# Designing a minibinder against RimM

The target is ribosome maturation factor RimM from Acidobacteriota.

Target sequence: MKWEEMAVVGRIARPHGIRGQVIVNVETDFPEKRFQAGVELFGKKGASIERLMLTTVRFQNGRPIIGVAGIDSVDAARQWVGVELKVPTERLSRLPPGTFYRHDLVGCAVETNAGQRLGTVTEVEGPLDASRLVVASGSDEILVPFAADICTAIDASSKRIVITPPDGLLGLNCEPIGAEQQTGRRRRPSGRS

Starting binder: SRKKRLKKYEKEFERFLKIYFLLKRNGMLEEAERFRRSSEEYLKLKLNGLKVKFDPYYPFKLV

In silico complex, binder last:
């Protein structure tokens, strides 16, 4: 397990109390899901990567205060100040159907159900359950809603996505909202025939 | 500042609106409503000072 390939979720800020708890500065968008009792995180102390089993978690002013198995005193907790807390990417490989990591989606070749190549996913934007793919097509960007009725085939292992685009999708990002209302004509994205 | 955060997320809100109206005019009303609800909640959290960052280890959901 390579430390550099793991994702940071927080950094230990300081000891809290006398029983070895610590306050964490959060570095994840989903702290309530990443910081729960029974969750295993990882920290690097010197050259050593160590497993940190969370025994207690509570939130105070948006920061988690965590207890860790085997860290039971202020002196022990002090040894962990400044340490980044990470989770491994390999643990996340068994996803429920219909869920995907960003790194599984970025780099996918995108084509239409008619076999027309559009470009490559460079980014995923928006909230996790209402996201959009940003597809680079030459100098243009195509915004593809991450919805089952649009992204009709996704093969993360081969880095391929097939879309069935609704009318107007391929030109959507190229006009201001007001201009779309005024023109009334269908737009064609750059790089399509 | 809150003003800087608002300006940054106005751009994201514009992209949400483009998608929302695309879905609606194509008759995809349930999809449009799902995108509206989640996008508005997401933006509200960001505007209230919660740091909302990409987290590569929390997966995107195909809806």
């Amino acid at each position: 397990m390579k430390w550099e390939e793991m994702a940071v979720v927080g950094r230990i800020a300081r000891p809290h109390g006398i029983r070895g708890q610590v306050i964490v500065n959060v570095e994840t968008d989903f702290p309530e899901k990443r910081f729960q009792a029974g969750v295993e995180l990882f920290g690097k102390k010197g050259a050593s990567i160590e497993r940190l089993m969370l025994t207690t978690v509570r939130f105070q002013n948006g920061r988690p205060i965590i207890g860790v198995a085997g860290i039971d005193s202020v002196d022990a907790a002090r040894q962990w100040v400044g340490v980044e807390l990470k989770v491994p990417t390999e643990r996340l490989s068994r996803l429920p159907p219909g869920t995907f990591y960003r790194h599984d989606l970025v780099g996918c070749a995108v084509e239409t159900n008619a076999g027309q190549r559009l470009g490559t996913v460079t980014e995923v934007e928006g909230p996790l359950d209402a996201s959009r793919l940003v597809v680079a097509s030459g100098s243009d960007e195509i915004l593809v809603p991450f919805a089952a009725d649009i992204c009709t085939a996704i093969d993360a292992s081969s880095k391929r996505i097939v879309i069935t685009p609704p009318d107007g999708l391929l030109g959507l990002n190229c006009e201001p909202i007001g201009a779309e209302q005024q023109t009334g004509r269908r737009r064609r994205p750059s790089g399509r025939s | 500042s809150r003003k800087k955060r608002l300006k940054k997320y106005e751009k994201e809100f514009e992209r949400f609106l483009k998608i929302y109206f695309l879905l609606k005019r194509n008759g995809m009303l349930e999809e449009a409503e799902r995108f509206r609800r989640s996008s508005e909640e997401y933006l509200k959290l960001k505007l209230n000072g919660l740091k909302v960052k990409f987290d590569p280890y929390y997966p995107f959901k195909l809806v």

All structures and effects on binding here are computed predictions, plausible perhaps, but never measured.

Variant 1. What do P56E and K61L do in the binder's C-terminal loop? P56 grazes target A7, Y101, R102 and H103, while K61 rests against target D129 and shares a backbone hydrogen bond with target L128. Prediction: the variant outperforms the start in silico and becomes the running best. L61 keeps both contacts, and E56 only brushes target Y101. Elsewhere, binder L23, L62 and V63 gain contacts with target P145, F100 and A147, respectively, while a few others lapse. The added nonpolar packing may help, but neither change can be credited alone.

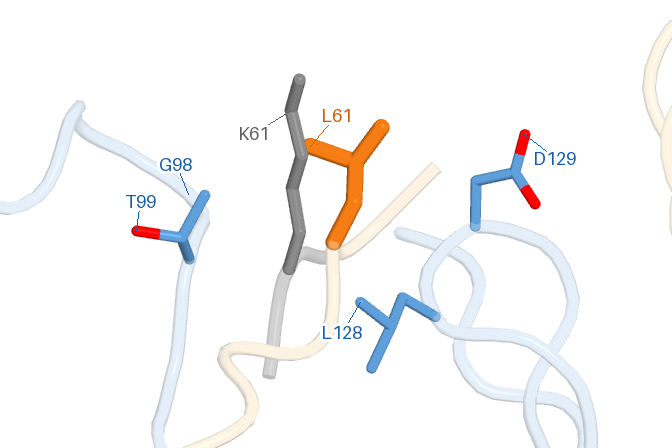
K61L is shown near target T99, L128 and D129, with the old side chain gray, the new one orange and target residues blue. Here and below, any dashes link polar atoms that lie close in one sampled model; some don't hold up in repeat predictions, and the text doesn't count them.

Variant 2. How does the loop respond to Y57K, P59T and F60E? Y57 touches target L92, and P59 lies against target L95, T99, F100 and Y101. F60 sits among target R102, V124, L128, S131 and F146, with its backbone bonded to target F100. Prediction: this variant ranks far below the running best. The binder adopts a different pose in which none of the new residues holds a contact. Replacing three rings with polar or charged groups probably removes packing that anchors the loop.

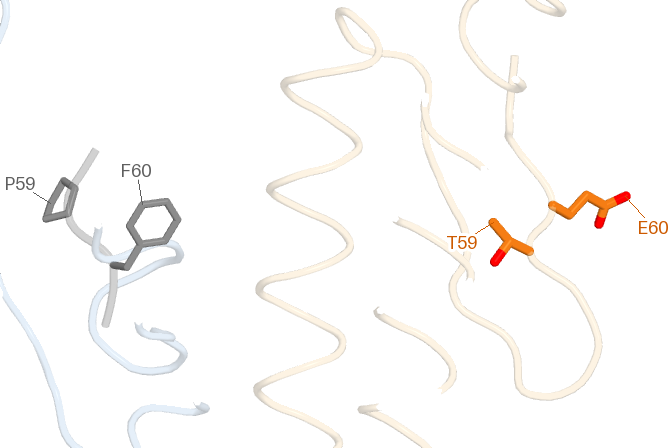
F60E and P59T are shown with the earlier binder overlaid on the new pose.

Variant 3. What if Y57K and F60E come with F54Y instead? In the loop, F54 touches target P127, Y57 touches target L92, and F60 fills the pocket around target V124, L128 and F146. Prediction: the calculation heavily disfavors the variant. Y54 and K57 only skim the surface. E60 keeps the backbone bond, forms a salt bridge with target R102 and hydrogen bonds to target S131, but loses target V124 and F146. These polar bonds apparently cannot replace a buried aromatic ring, though the other changes may contribute.

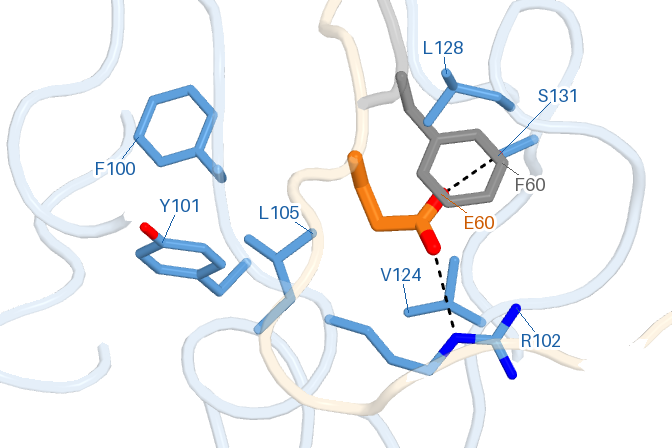
F60E is shown among target F100, R102, V124, L128 and S131.

Variant 4. What follows from E14K and R15I in the first helix, plus Y57N in the loop? E14 grazes target I177, R15 forms salt bridges with target E125 and E141 and touches target L143, and Y57 contacts target L92. Prediction: the variant ranks about level with the running best and is not carried forward. K14 leans on target I177, I15 lies against target R132 and L143, and N57 brushes target Y101. Neither the salt bridges nor the Y57 ring seems indispensable, although gains and losses could be cancelling.

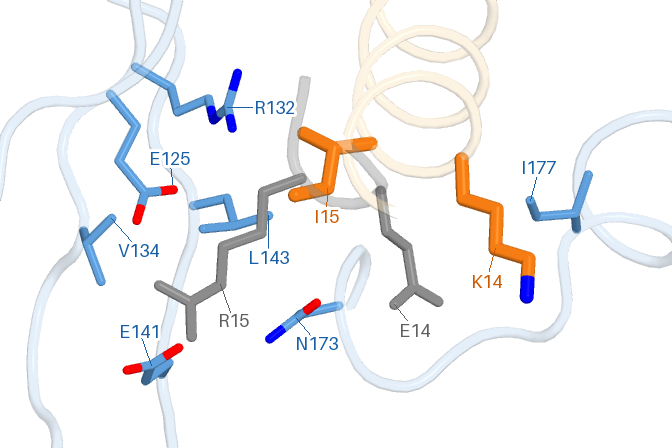
R15I and E14K are shown near target E125, R132, E141, L143 and I177.

Variant 5. How do E14N in the first helix and D55N and Y58L in the loop fare? E14 lightly meets target I177, D55 has no lasting partner, and Y58 contacts target D29 and L128. Prediction: the variant is expected to be a much weaker binder. The pose shifts, none of the new residues holds a contact, and binder P59 loses target L95 and Y101. The Y58 ring may help seat the loop, but its effect is not isolated.

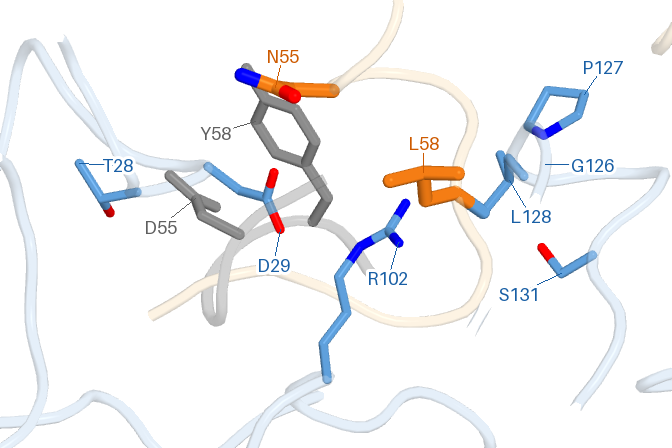
Y58L and D55N are overlaid near target T28, D29, R102 and L128.

Variant 6. What happens with K8R and L22F in the first helix and F54Y in the loop? K8 has no regular target contact, L22 lies against target G168, L169 and L172, and F54 meets target P127. Prediction: the variant ranks higher, and all three changes enter the running best. F22 keeps the leucine's partners and adds target P166, Y54 adds target E40 and L128, and R8 stays free. Binder N26 loses its hydrogen bond to the backbone of target D167. Broader coverage by the two rings plausibly explains the gain, though their shares are unknown.

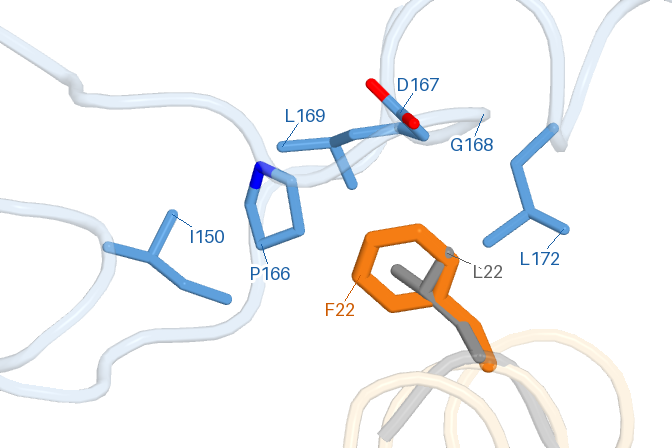
L22F is overlaid beside target P166, G168, L169 and L172.

Variant 7. What do I19F, N26F and F35I do to the two helices? I19 touches target R132 and P145, N26 touches target P166, and F35 covers target A130, S131 and P145. Prediction: the variant scores far below the running best. It cannot be placed reliably, so contacts offer no explanation. One possibility is that the surface around target P145 needs particular shapes, and hydrophobicity alone is insufficient.

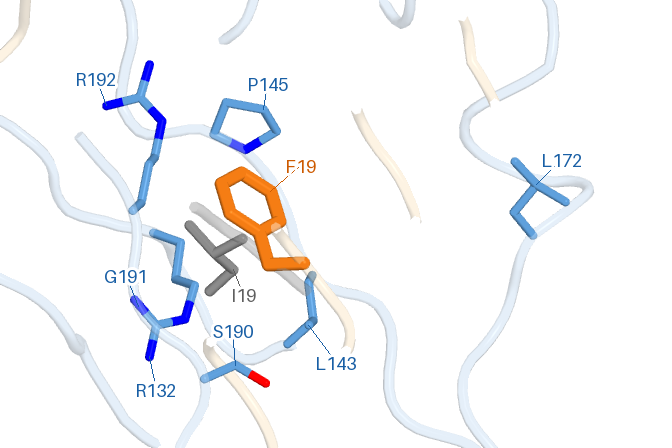
I19F is shown near target R132, L143, P145 and L172.

Variant 8. How do the loop changes K53Y and P59T compare? K53 hydrogen bonds to target Q36 and pairs its backbone with target G38, while P59 rests on target L95, T99 and Y101. Prediction: the variant underperforms by a wide margin in silico. T59 retains the proline's partners, but Y53 has none, and binder Y54 and Y58 leave target L128 as the pose shifts. Losing the K53 bonds, the proline's rigidity or both may unsettle the loop.

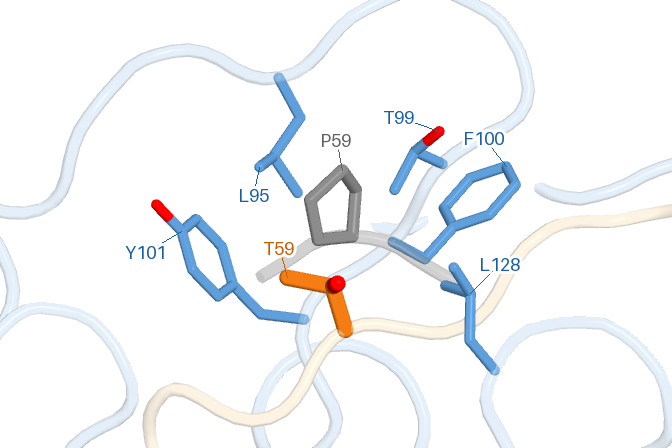
P59T is overlaid beside target L95, T99, F100 and Y101.

Variant 9. What comes of K7Y and K18V in the first helix, with L62K near the C-terminus? K7 has no lasting partner, and K18 touches target L172 and bonds to the backbone of target N173. L62 nestles among target G98, F100, F146, A147, A148 and I154. Prediction: much weaker binding is expected. No dependable pose emerges, so the cause is uncertain, but a charge in the largely nonpolar pocket that holds L62 is likely to be costly.

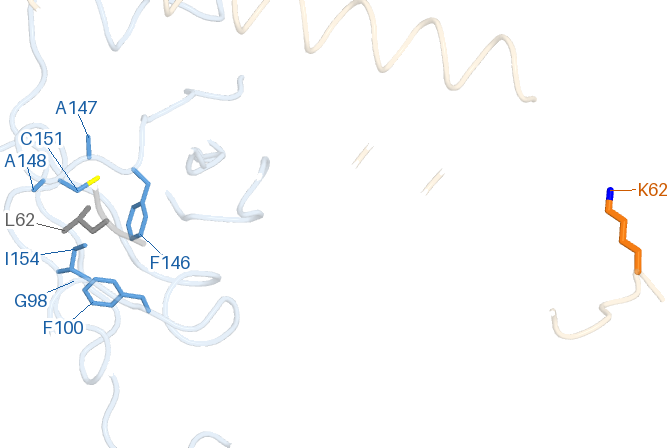
L62K is laid onto the earlier pose among target F100, F146, A147 and I154.

Variant 10. What is the effect of K3R in the first helix and E56D in the loop? K3 makes no consistent contact, and E56 skims target Y101 and H103. Prediction: the variant scores on a par with the running best, which stays in place. R3 remains free, D56 skims the same residues, and binder Y57 picks up target P88 and T89. Both changes preserve charge at peripheral positions, which probably explains the tolerance.

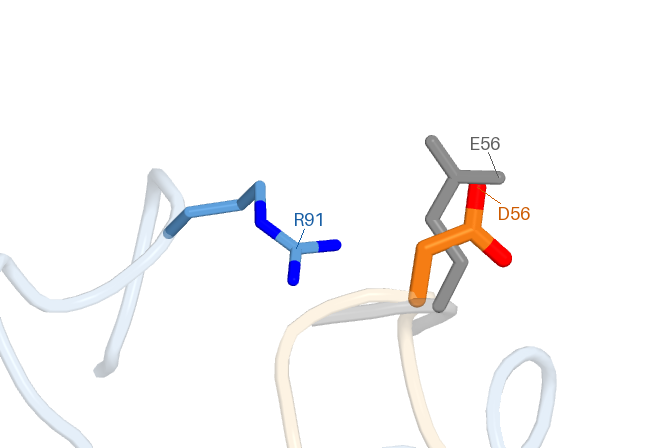
E56D is shown near target R91.

Variant 11. Where do R15K in the first helix and V52E and L61F in the loop lead? R15 pairs with target E125 and E141, V52 touches target M53, and L61 contacts target L128 and D129. Prediction: the variant ranks lower than the running best. In a shifted pose, K15 keeps the bridge to target E125, loses target E141 and sits near the like charge of target R132. E52 has no partner, while F61 adds target T99. Repulsion at position 15, which isoleucine avoided in variant 4, or lost packing at 52 could be responsible.

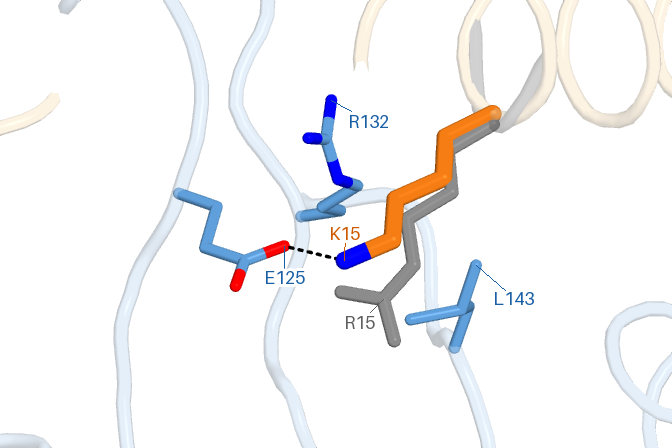
R15K is overlaid near target E125, R132 and L143.

Variant 12. What about F35Y in the second helix with Y57K in the loop? F35 covers target A130, S131 and P145, and Y57 now touches target E90. Prediction: this pair is strongly disfavored by the calculation. Y35 keeps target A130 and hydrogen bonds to target R132, but the pose shifts, and both it and binder L23 lose target P145. K57 finds no partner. The added hydroxyl may pull the helices off a nonpolar patch, though Y57K could also matter.

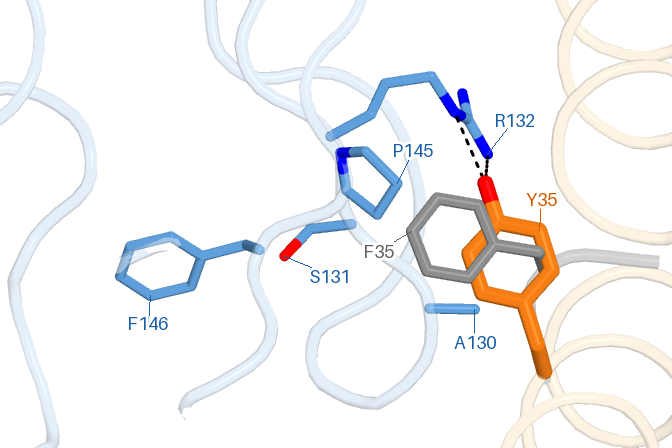
F35Y is shown beside target A130, S131, R132 and P145.

Variant 13. And if F35Y is paired with P59T? F35 lies on the patch around target P145, and P59 meets target L95, T99 and Y101. Prediction: the variant underperforms the running best in silico. Y35 again trades packing for a bond to target R132. T59 bonds to target D29 but loses target T99, and binder Y54 leaves target P127 and L128 as the pose moves. The new hydrogen bonds seem not to repay the lost packing, with neither change tested alone.

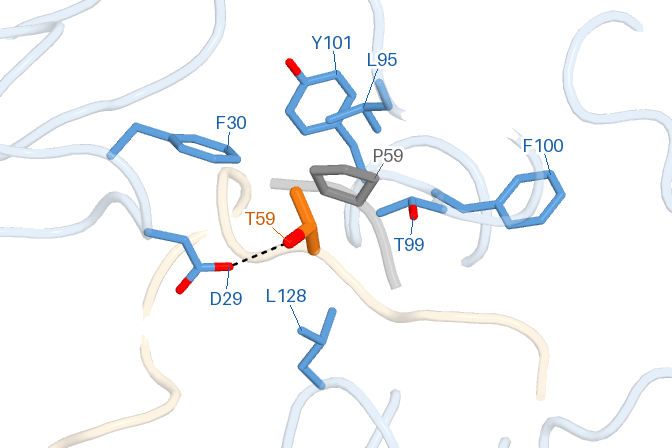
P59T is shown near target D29, L95, T99 and Y101.

Variant 14. How does the binder take L6E in the first helix and L50E in the loop? L6 has no regular target partner, and L50 touches target T55. Prediction: the variant ranks far lower. Neither glutamate holds a contact, and binder Y54 slides from target P127 and L128 toward target E125 and G126. Lost L50 packing may matter, as might disturbance of the binder's own fold, which these contacts cannot reveal.

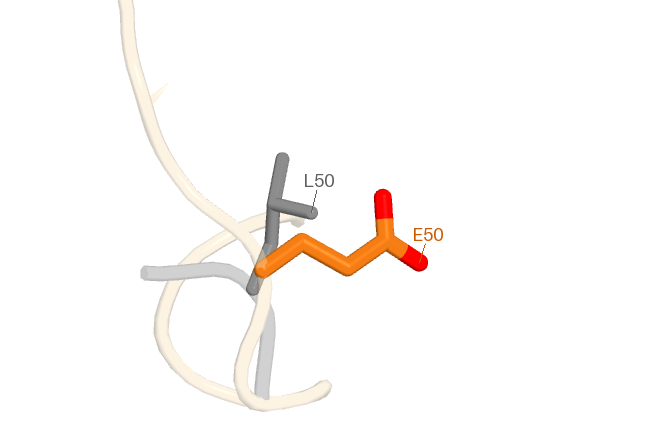
L50E is shown with the earlier binder overlaid on the new pose.

Variant 15. What results from R15K in the first helix and F60L in the loop? R15 bridges to target E125 and E141, and F60 occupies the pocket lined by target V124, L128 and F146. Prediction: the variant is expected to bind far more weakly. Its placement is too uncertain for contacts to be read. Leucine may underfill the pocket, but R15K also appears in the lower-ranked variant 11 and may share the cost.

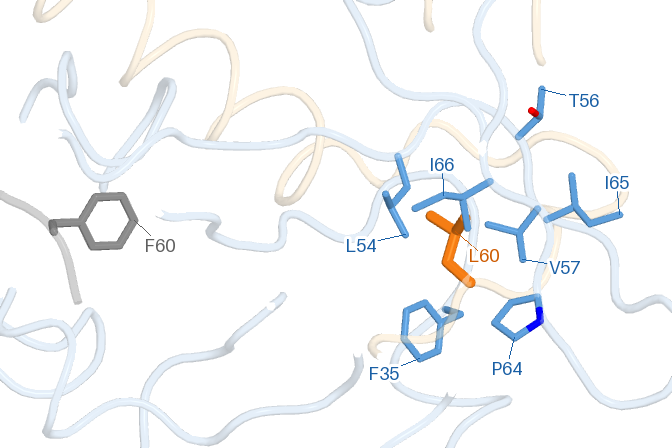
F60L is laid onto the earlier pose, with target F35, L54, V57 and I66 drawn.

Variant 16. What do F16M, S38A and E56Q do together? F16 in the first helix grazes target R132, S38 in the second touches target P127 and hydrogen bonds to target D129, and E56 in the loop skims target Y101 and H103. Prediction: the variant scores far below the running best. There is no trustworthy pose to explain why. Alanine cannot make the serine's side-chain bond, and F16 might support the binder's fold.

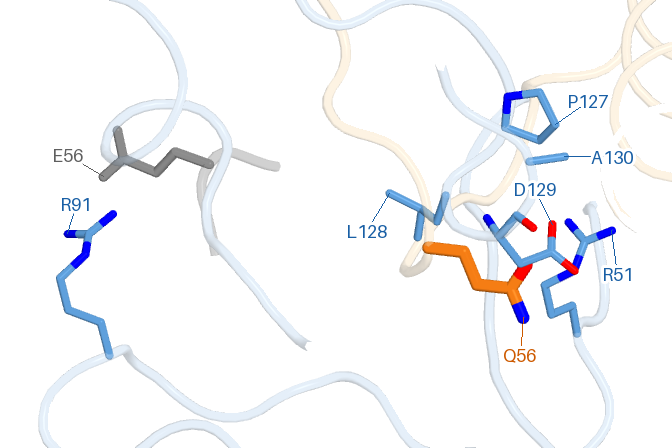
E56Q is laid onto the earlier pose, with target R51, R91, P127 and D129 drawn.

Variant 17. How do K3R, E10I and N26D in the first helix fare? K3 and E10 lack lasting partners, and N26 touches target P166. Prediction: the calculation disfavors the variant by a large margin. It yields no reliable placement, leaving the cause open. K3R was tolerated in variant 10, so suspicion falls on E10I or on repulsion between binder D26 and target D167.

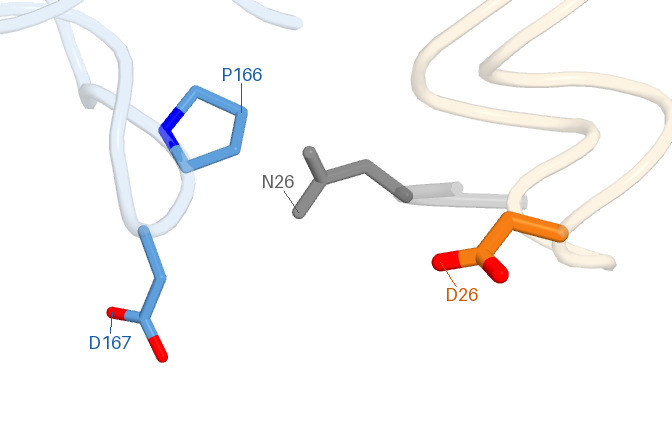
N26D is laid onto the earlier pose beside target P166 and D167.

The best design overall is variant 6, which carries K8R, L22F, F54Y, P56E and K61L. It ranks far above the start, and its interface is predicted with confidence.

Final binder: SRKKRLKRYEKEFERFLKIYFFLKRNGMLEEAERFRRSSEEYLKLKLNGLKVKYDEYYPFLLV

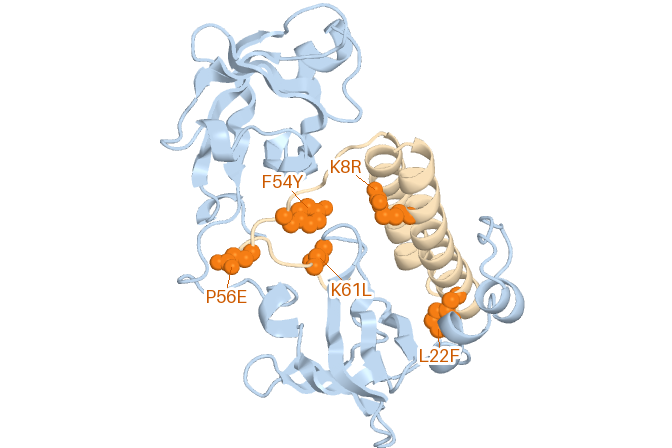
The final complex is shown with the target pale blue, the binder pale orange and side chains that differ from the start as orange spheres.

What does RimM want from a binder? The predictions favor a C-terminal loop that combines hydrophobic anchors with backbone hydrogen bonds from binder positions 60 to 63. They prefer phenylalanine at 60 against target V124, L128 and F146, leucine at 62 against target F100 and I154, and proline at 59. Aromatic rings at 54 and 58, lysine at 53 and nonpolar residues at 50 and 52 appear to seat the rest of the loop.

On the helices, they favor nonpolar I19, L23 and F35 around target P145, phenylalanine at 22 beside target P166 and L169, and serine at 38 bonded to target D129. Binder positions 3 and 56 tolerate swaps that preserve charge, and 15 accommodates arginine or isoleucine. Because changes came in groups, each preference remains an inference. The predictions argue against charges at 50, 52, 60 or 62, lysine at 15 or 57, aspartate at 26, and trading nonpolar packing at 35, 59 or 60 for new polar bonds.